The surface this binder covers is mostly helical, with a few loop residues alongside, and it mixes exposed aromatic and aliphatic side chains with acidic and polar ones. It belongs to the target, a bacterial response regulator receiver protein, and the binder is a nanobody (VHH). All structures and binding effects here are computed predictions, and none is an experimental measurement.

Target sequence: MEVMPKQILIVDDSEMTRRLISTAVRTLGDIEYEEAKDGFEAIQKLATKAFDLLFVDINMPNINGLELIDYCKQSEQYYKIPIVIISTEDSLKDQAKGLELGAAEFLLKPIQLNRLIDVIKTTFGK

Starting nanobody: EVQLVESGGGLVQPGGSLTLSCAASGSGFIILMMAWYRQAPGKKRELVAGIAGDDRTFYMDSVKGRFTISRDNAKNSVYLQMNSLRAEDTAVYYCAALVRYYDRPGLVYDYWGQGTLVTVSS

Here is the predicted structure of the unmutated complex.
Amino acid sequence: MEVMPKQILIVDDSEMTRRLISTAVRTLGDIEYEEAKDGFEAIQKLATKAFDLLFVDINMPNINGLELIDYCKQSEQYYKIPIVIISTEDSLKDQAKGLELGAAEFLLKPIQLNRLIDVIKTTFGK
Amino acid sequence: EVQLVESGGGLVQPGGSLTLSCAASGSGFIILMMAWYRQAPGKKRELVAGIAGDDRTFYMDSVKGRFTISRDNAKNSVYLQMNSLRAEDTAVYYCAALVRYYDRPGLVYDYWGQGTLVTVSS
Repeated sequence: MEVMPKQILIVDDSEMTRRLISTAVRTLGDIEYEEAKDGFEAIQKLATKAFDLLFVDINMPNINGLELIDYCKQSEQYYKIPIVIISTEDSLKDQAKGLELGAAEFLLKPIQLNRLIDVIKTTFGK
Repeated sequence: EVQLVESGGGLVQPGGSLTLSCAASGSGFIILMMAWYRQAPGKKRELVAGIAGDDRTFYMDSVKGRFTISRDNAKNSVYLQMNSLRAEDTAVYYCAALVRYYDRPGLVYDYWGQGTLVTVSS
């Protein structure tokens, strides 16, 4: 029985945040990931590889997180991909909008490693 | 509403060149990204090249060094200069634009042209 590894796309302009999320991914094992610094890089990655989960920061320059969520959820190719929003308390209205657009959940910065691991496990049914 | 009008397709010999152009009409929006996709017979449509509002570009590996995407902000237009064309570049090329309307923050709209055929054949 061969199961292909799950693929996660981490979209955040903060290197520290991307490192925290990738550490959670590596802790779980058997999961691959890619990183993007904003919505444009994310769309490029989405066009070249299939993903099973997106982490999307709302506060990004140029194609921002809300725009990226809306783009994915309107797409026949991507609408089924669960999206976890990453945000700060300052963006509570944007969190509500992201959930309205179809995001699965949100996480508040600063993000704790155990919470990231739990969210990934729940999303993948582990 | 945004409308995309493509032009520049045609028949060309291997090693030849073509320039595709795409103009976006309308007002009240900002273009977040413009891109060229292509679909060869019997294949899935694929992203060929893209350009962001801040002029960052992306190219699929097989066209790097041969194709150049550029845009003219004043005309809301994007161009694809295709050099050193090969038979495998034969496809219908589609222009796409991702836009944000000023009065609908947080939403994006994906528009597509009707396509222009590029045939690379002896």

Numbering runs sequentially along each chain and follows no antibody scheme. Every mutation is in the binder, whose binding loops are CDR1, CDR2 and CDR3. Each mutant is made from and compared with the template, the best design so far, which at first is the starting nanobody.

Mutant 1 changes M to V at position 33 in CDR1 and G to L at position 106 in CDR3. M33 rests against target F40 and I43, while G106 grazes target L66, E67, D70 and L101. Is this mutant predicted to retain less affinity than the template?

Result: Yes, far less. It has no reliable bound position. Valine may fall short of the hydrophobic patch that methionine reaches, or leucine may crowd a place suited to glycine, but the two effects cannot be separated.

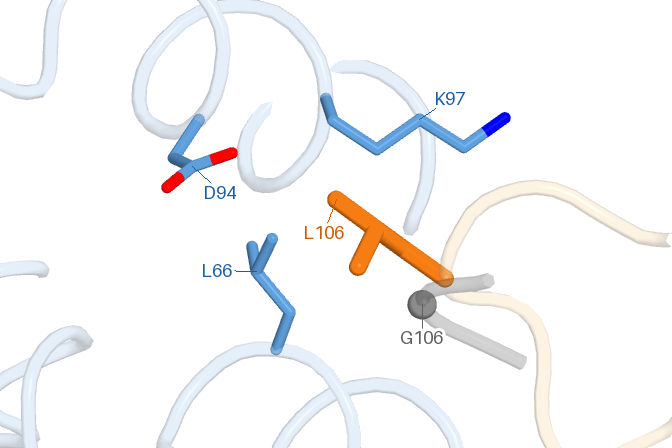
G to L at position 106, with the old side chain in gray, the new one in orange, and target L66, D94 and K97 in blue. These views use one predicted model apiece and draw its polar contacts as dashes; only those that persist from model to model count as bonds in the text.

Mutant 2 changes R to S at position 56 in CDR2. R56 forms a salt bridge with target D38 and lies against target F40. Does the mutation improve predicted binding, or is it a liability?

Result: It is a severe liability. No convincing complex emerges. Serine has neither the charge to pair with aspartate nor the length to cover the ring, so both interactions are probably lost.

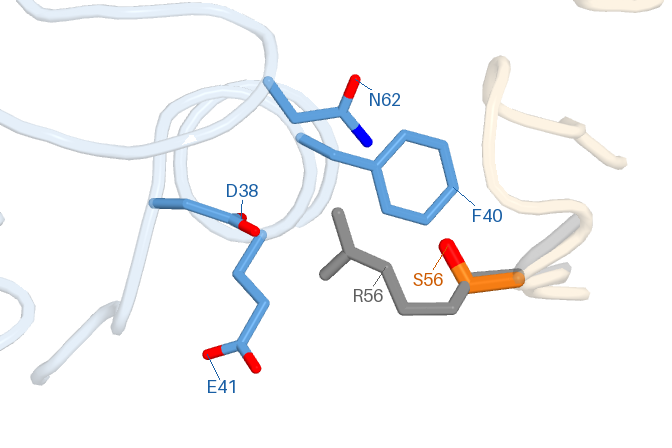
R to S at position 56, laid onto the template's pose, with target D38, F40, E41 and N62.

Mutant 3 changes A to V at position 52 in CDR2, where the alanine sits against target F40. Is the target expected to find this mutant a stronger partner than the template?

Result: No, a much weaker one. Its placement becomes uncertain. Although valine is more hydrophobic, its branched side chain probably needs more room than the ring leaves.

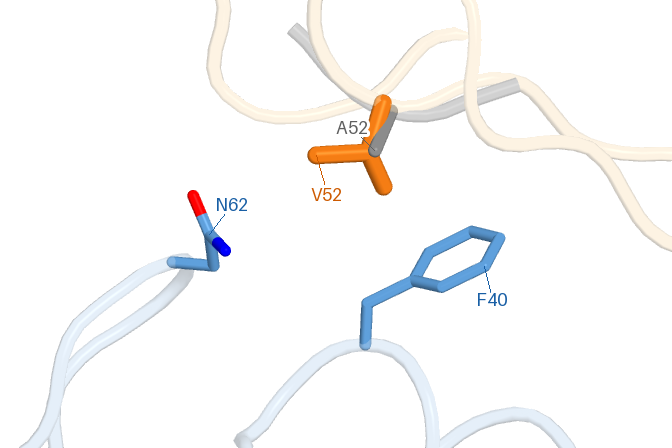
A to V at position 52, with target F40 and N62.

Mutant 4 changes L to K at position 32 in CDR1 and F to I at position 58 in CDR2. L32 touches target I63, and F58 lies against target F40 and Q44. Does the pair compromise modelled recognition of the target?

Result: Yes, recognition is badly compromised. The binder has no well-defined place on the target. Charge at one hydrophobic contact and branching close to the backbone at another could each contribute.

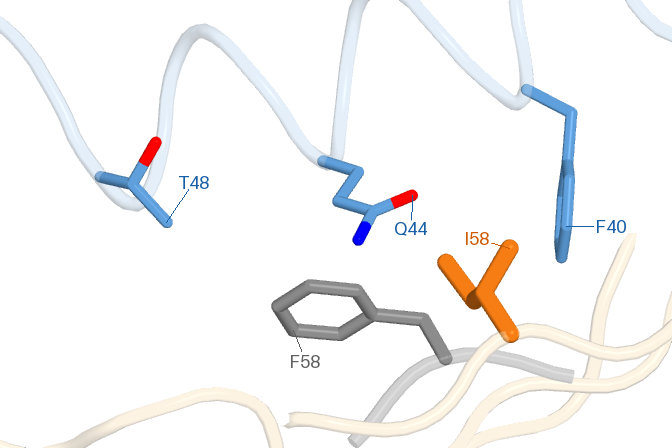
F to I at position 58, with target F40, Q44 and T48.

Mutant 5 changes only L to K at position 32, replacing the leucine that meets target I63. Is its predicted binding better than, worse than or the same as the template's?

Result: Worse. Its bound position is unresolved, plausibly because a charged side chain is a poor neighbour for isoleucine. The loss is smaller than in mutant 4, suggesting that isoleucine at position 58 adds harm there.

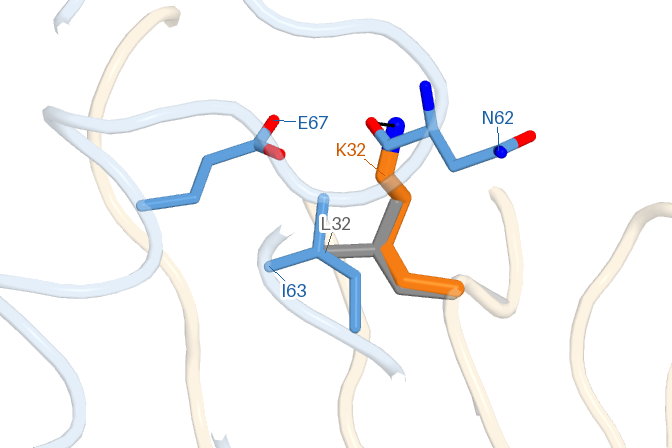
L to K at position 32, with target N62, I63 and E67.

Mutant 6 changes F to L at position 58, removing the ring that contacts target F40 and Q44. Does it retain less computed affinity than the template?

Result: Yes, it retains less. L58 reaches the same two residues, and binder L32 gains a contact with target E67. The contacts alone do not explain the loss, though leucine's forked end may fit less closely.

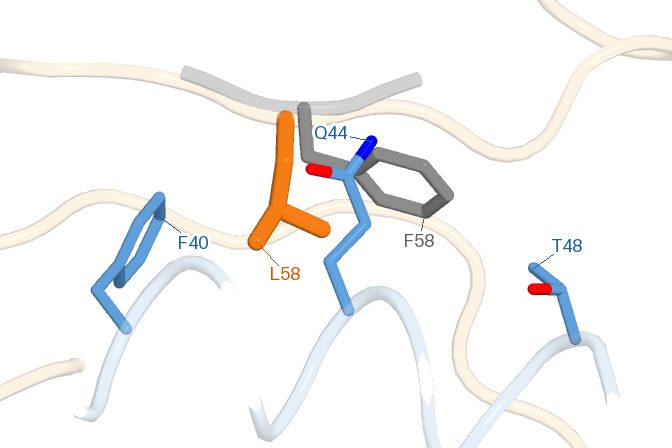
F to L at position 58, with target F40, Q44 and T48.

Mutant 7 changes I to S at position 51 in CDR2 and L to W at position 98 in CDR3. I51 only brushes target F40, whereas L98 leans on target Y71. Is the pair predicted to improve binding or to be a liability?

Result: It is a major liability. No dependable pose is found. Tryptophan may be too large beside the tyrosine, and serine may deprive CDR2 of hydrophobic support, but neither is tested alone.

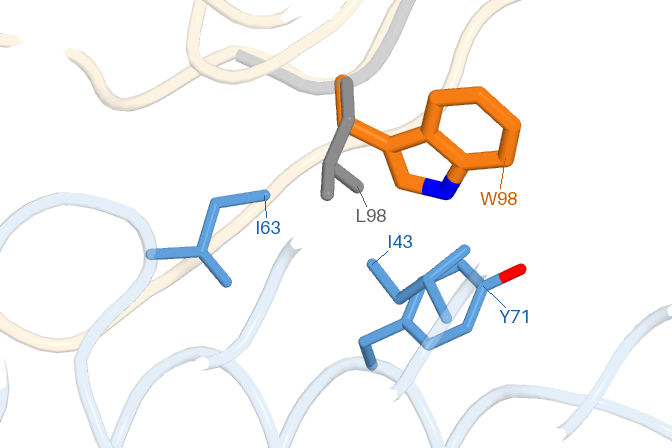
L to W at position 98, laid onto the template's pose, with target I43, I63 and Y71.

Mutant 8 changes L to V at position 107 in CDR3. L107 makes only glancing contact with target D70, K97 and L101. Does the mutation give the target a stronger predicted partner?

Result: No, a weaker one. The binder cannot be placed with confidence. Such light contacts hardly account for this, so the leucine may help to shape its own loop.

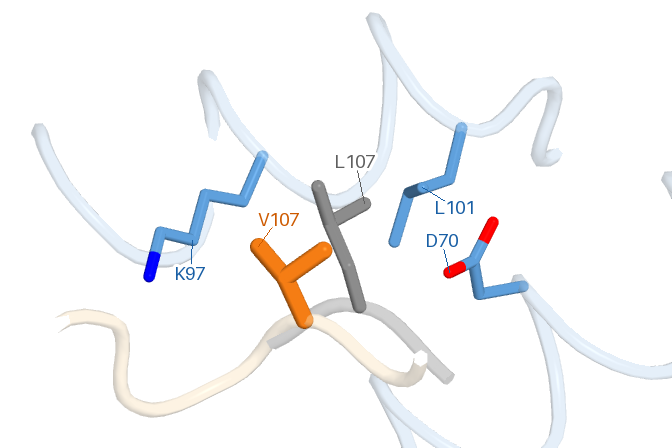
L to V at position 107, with target D70, K97 and L101.

Mutant 9 changes L to M at position 107, the same leucine that skims target D70, K97 and L101. Is this expected to compromise recognition?

Result: Yes, recognition is compromised. The pose is again uncertain. Since both a shorter and a more flexible hydrophobic residue lose ground, leucine's particular shape seems to matter.

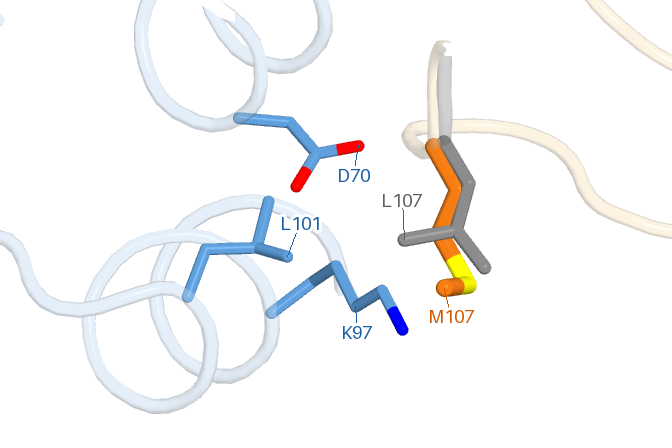
L to M at position 107, with target D70, K97 and L101.

Mutant 10 changes L to I at position 32 and D to S at position 54 in CDR2. L32 contacts target I63, and D54 forms a hydrogen bond with target N62. Is modelled binding better, worse or the same?

Result: Much worse. No clear binding arrangement remains. Serine may be too short to keep the hydrogen bond, and isoleucine's shifted branch may disturb the packing. Either or both could be responsible.

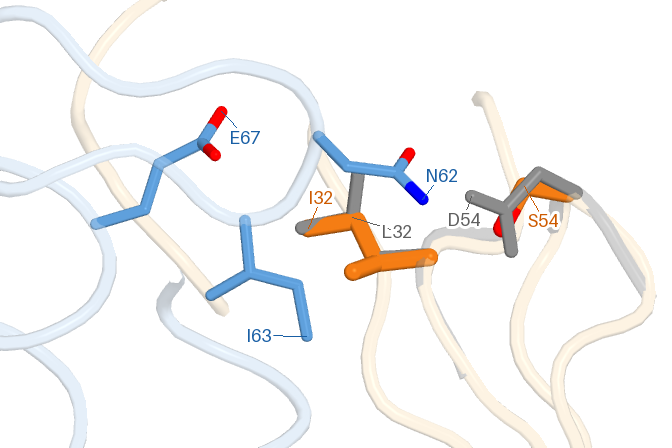
L to I at position 32 and D to S at position 54, laid onto the template's pose, with target N62, I63 and E67.

Mutant 11 changes I to F at position 51 and V to T at position 108 in CDR3. I51 grazes target F40. V108 nestles against target E67, D70 and Y71, with backbone hydrogen bonds to target D70 and Q74. Is this mutant predicted to retain less affinity?

Result: No, it retains about the same, but in a different pose. T108 forms a hydrogen bond with target K109, and F51 has no consistent target contact. The tie therefore says little about how either residue suits the original site. The template stays as it is.

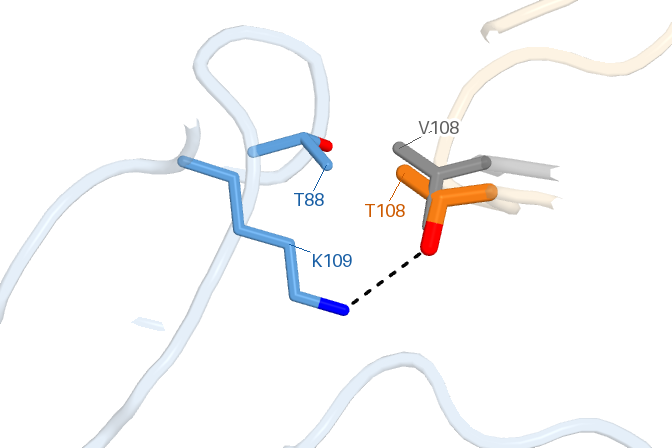
V to T at position 108, with the old binder laid onto the new pose beside target T88 and K109.

Mutant 12 changes F to M at position 58, where the ring meets target F40 and Q44. Does this improve computed binding, or is it a liability?

Result: It improves binding, and this mutant becomes the template. M58 keeps both contacts, and binder M33 now also touches target I63. An unbranched, flexible side chain may follow this surface better than either a rigid ring or branched leucine and isoleucine.

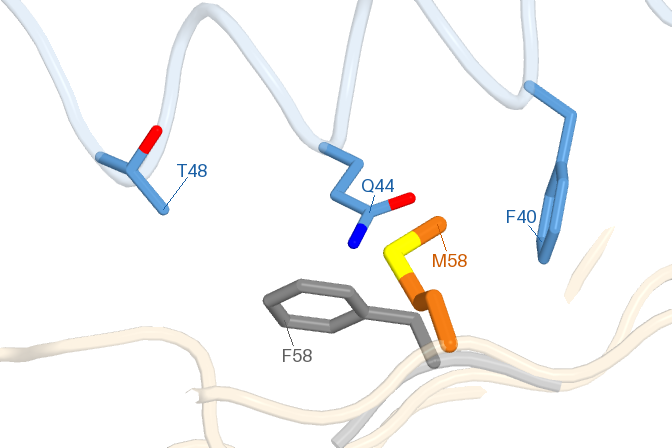
F to M at position 58, with target F40, Q44 and T48.

Mutant 13 changes I to W at position 51 and T to F at position 57. Both original CDR2 residues lie at the fringe of target F40. Is the target predicted to gain a stronger partner than the new template?

Result: No, a far weaker one. The complex is poorly defined. Two large aromatic side chains may distort the loop, though the share of each is unknown.

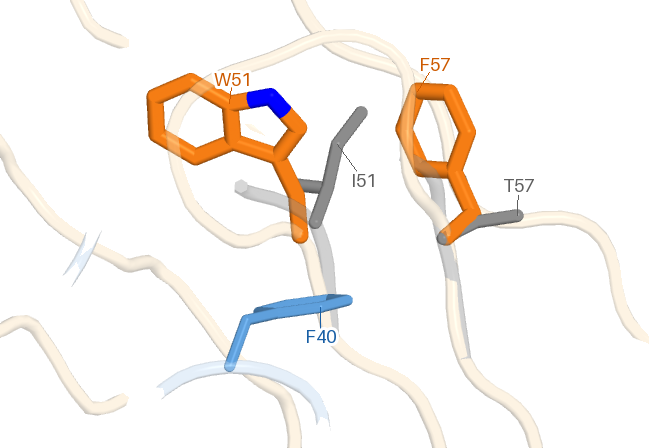
T to F at position 57 and I to W at position 51, laid onto the template's pose, with target F40.

Mutant 14 changes A to S at position 52 and R to S at position 56. Both original residues contact target F40, and R56 also pairs with target D38. Do these mutations compromise predicted recognition?

Result: Yes, severely. There is no trustworthy pose. Removing the arginine alone is very costly in mutant 2, so its loss is probably enough to explain this outcome.

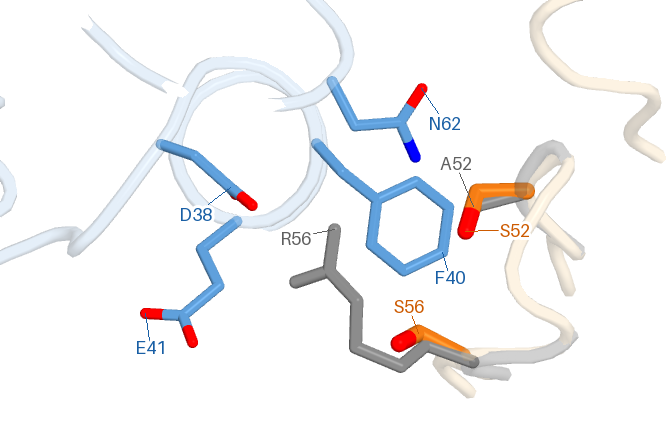
R to S at position 56 and A to S at position 52, laid onto the template's pose, with target D38, F40, E41 and N62.

Mutant 15 changes A to S at position 52 and D to Q at position 110 in CDR3. A52 abuts target F40, and D110 just reaches target Y71. Is expected binding better, worse or the same?

Result: Better, and both mutations join M58 in the template. S52 still sits against target F40, and Q110 remains at the edge of target Y71. Unchanged contacts leave the gain unexplained. Serine appears small enough to fit, and dropping a negative charge may help near an acidic helix, but neither can take sole credit.

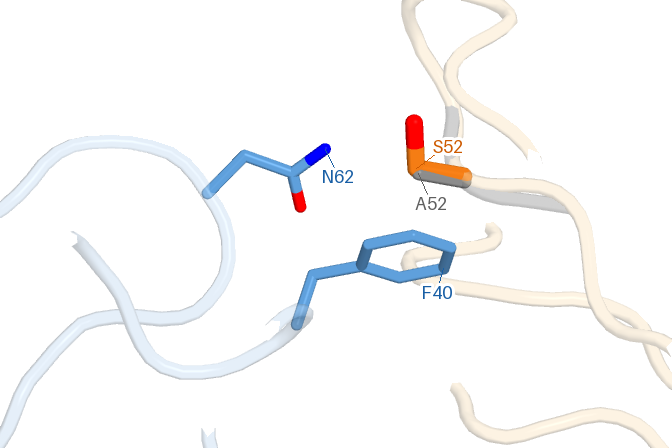
A to S at position 52, with target F40 and N62.

Mutant 16 changes R to N at position 100 and G to E at position 106, both in CDR3. R100 makes a salt bridge with target E67, and G106 lightly touches target L66, E67, D70 and L101. Does this mutant retain less modelled affinity?

Result: Yes, much less. Its position on the target is uncertain. Losing a positive charge and adding a negative one probably both work against this acidic stretch, although their effects are not separated.

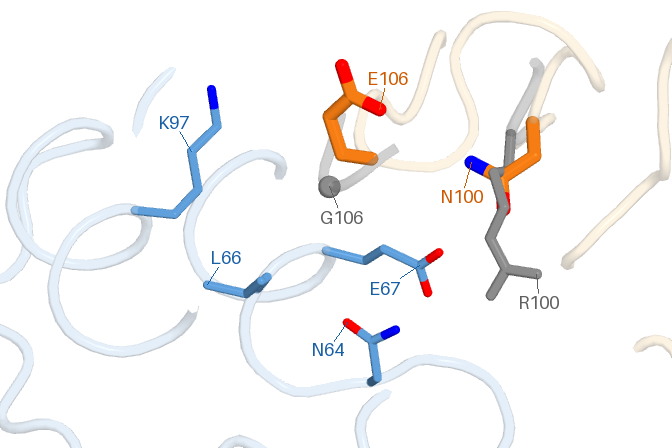
G to E at position 106 and R to N at position 100, laid onto the template's pose, with target N64, L66, E67 and K97.

Mutant 17 changes I to T at position 30 in CDR1 and Y to R at position 102 in CDR3. Neither original residue makes lasting contact with the target. Is the pair expected to improve binding or to be a liability?

Result: It improves binding, and both mutations enter the template. Neither new residue holds a target contact, so the interface offers no direct explanation. A change in loop shape or extra positive charge near an acidic surface is possible.

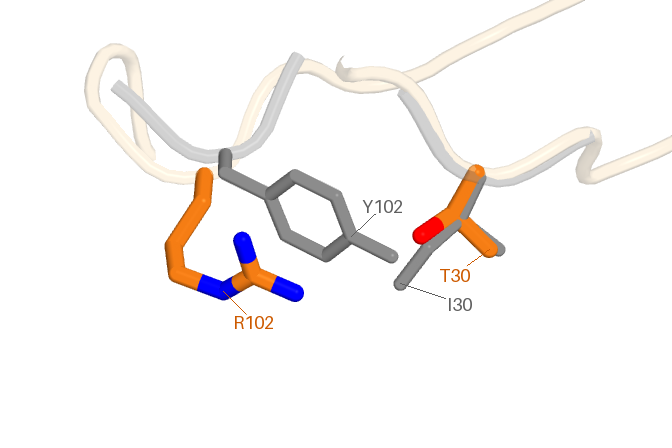
I to T at position 30 and Y to R at position 102, with no target residue close enough to draw.

Mutant 18 changes G to L at position 50 in CDR2, where the glycine scarcely meets target F40. Does this give the target a stronger computed partner?

Result: No, a much weaker one. L50 contacts target F40 and Q44, and binder M58 gains target E41. Despite these additions, the extra bulk may push CDR2 out of its best fit.

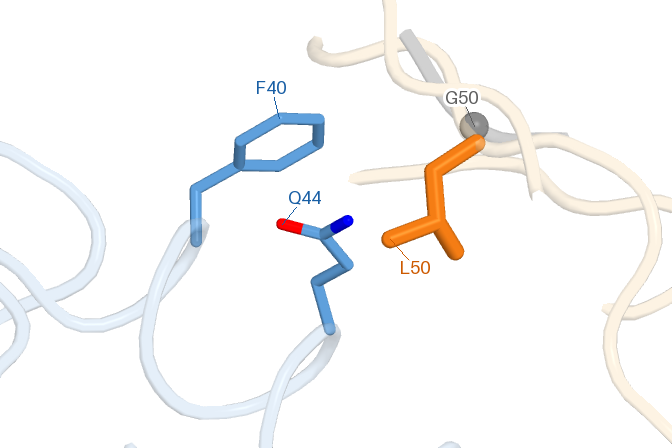
G to L at position 50, with target F40 and Q44.

The best design overall is mutant 17, predicted to bind far better than the start and with a confidently modelled interface. It carries I to T at position 30, A to S at position 52, F to M at position 58, Y to R at position 102 and D to Q at position 110.

Final sequence: EVQLVESGGGLVQPGGSLTLSCAASGSGFTILMMAWYRQAPGKKRELVAGISGDDRTMYMDSVKGRFTISRDNAKNSVYLQMNSLRAEDTAVYYCAALVRYRDRPGLVYQYWGQGTLVTVSS

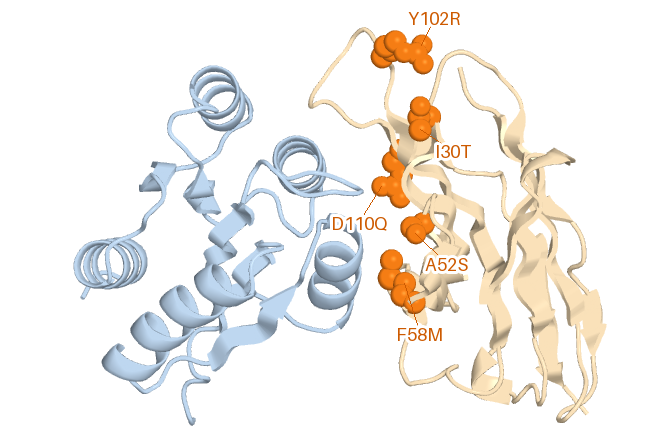
The whole final complex, with the target in pale blue, the binder in pale orange and the side chains that differ from the start as orange spheres.

The predictions favor a binder that fits closely around target F40, using M33, a small residue at position 52, flexible M58, and R56, which also pairs with target D38. Nearby, binder L32 covers target I63 and binder D54 forms a hydrogen bond with target N62. The binder's framework residues L47 and M60, never varied here, meet target A47, with M60 also reaching target T48.

In CDR3, the favored design sets hydrophobic L98 and V108 against target Y71, pairs positive R100 with target E67, and keeps backbone hydrogen bonds from position 108 to target D70 and Q74. Leucine is preferred at binder position 107. Binder T30 with R102, and S52 with Q110, are supported only as pairs.

The predictions argue most directly against bulk at binder positions 50 and 52, lysine at 32, leucine at 58 and loss of the arginine at 56. Paired mutations also caution against enlarging side chains at 57, 98 and 106, or making CDR3 more negative. On this target, the modelled fit of shape and charge appears to count for more than added contacts.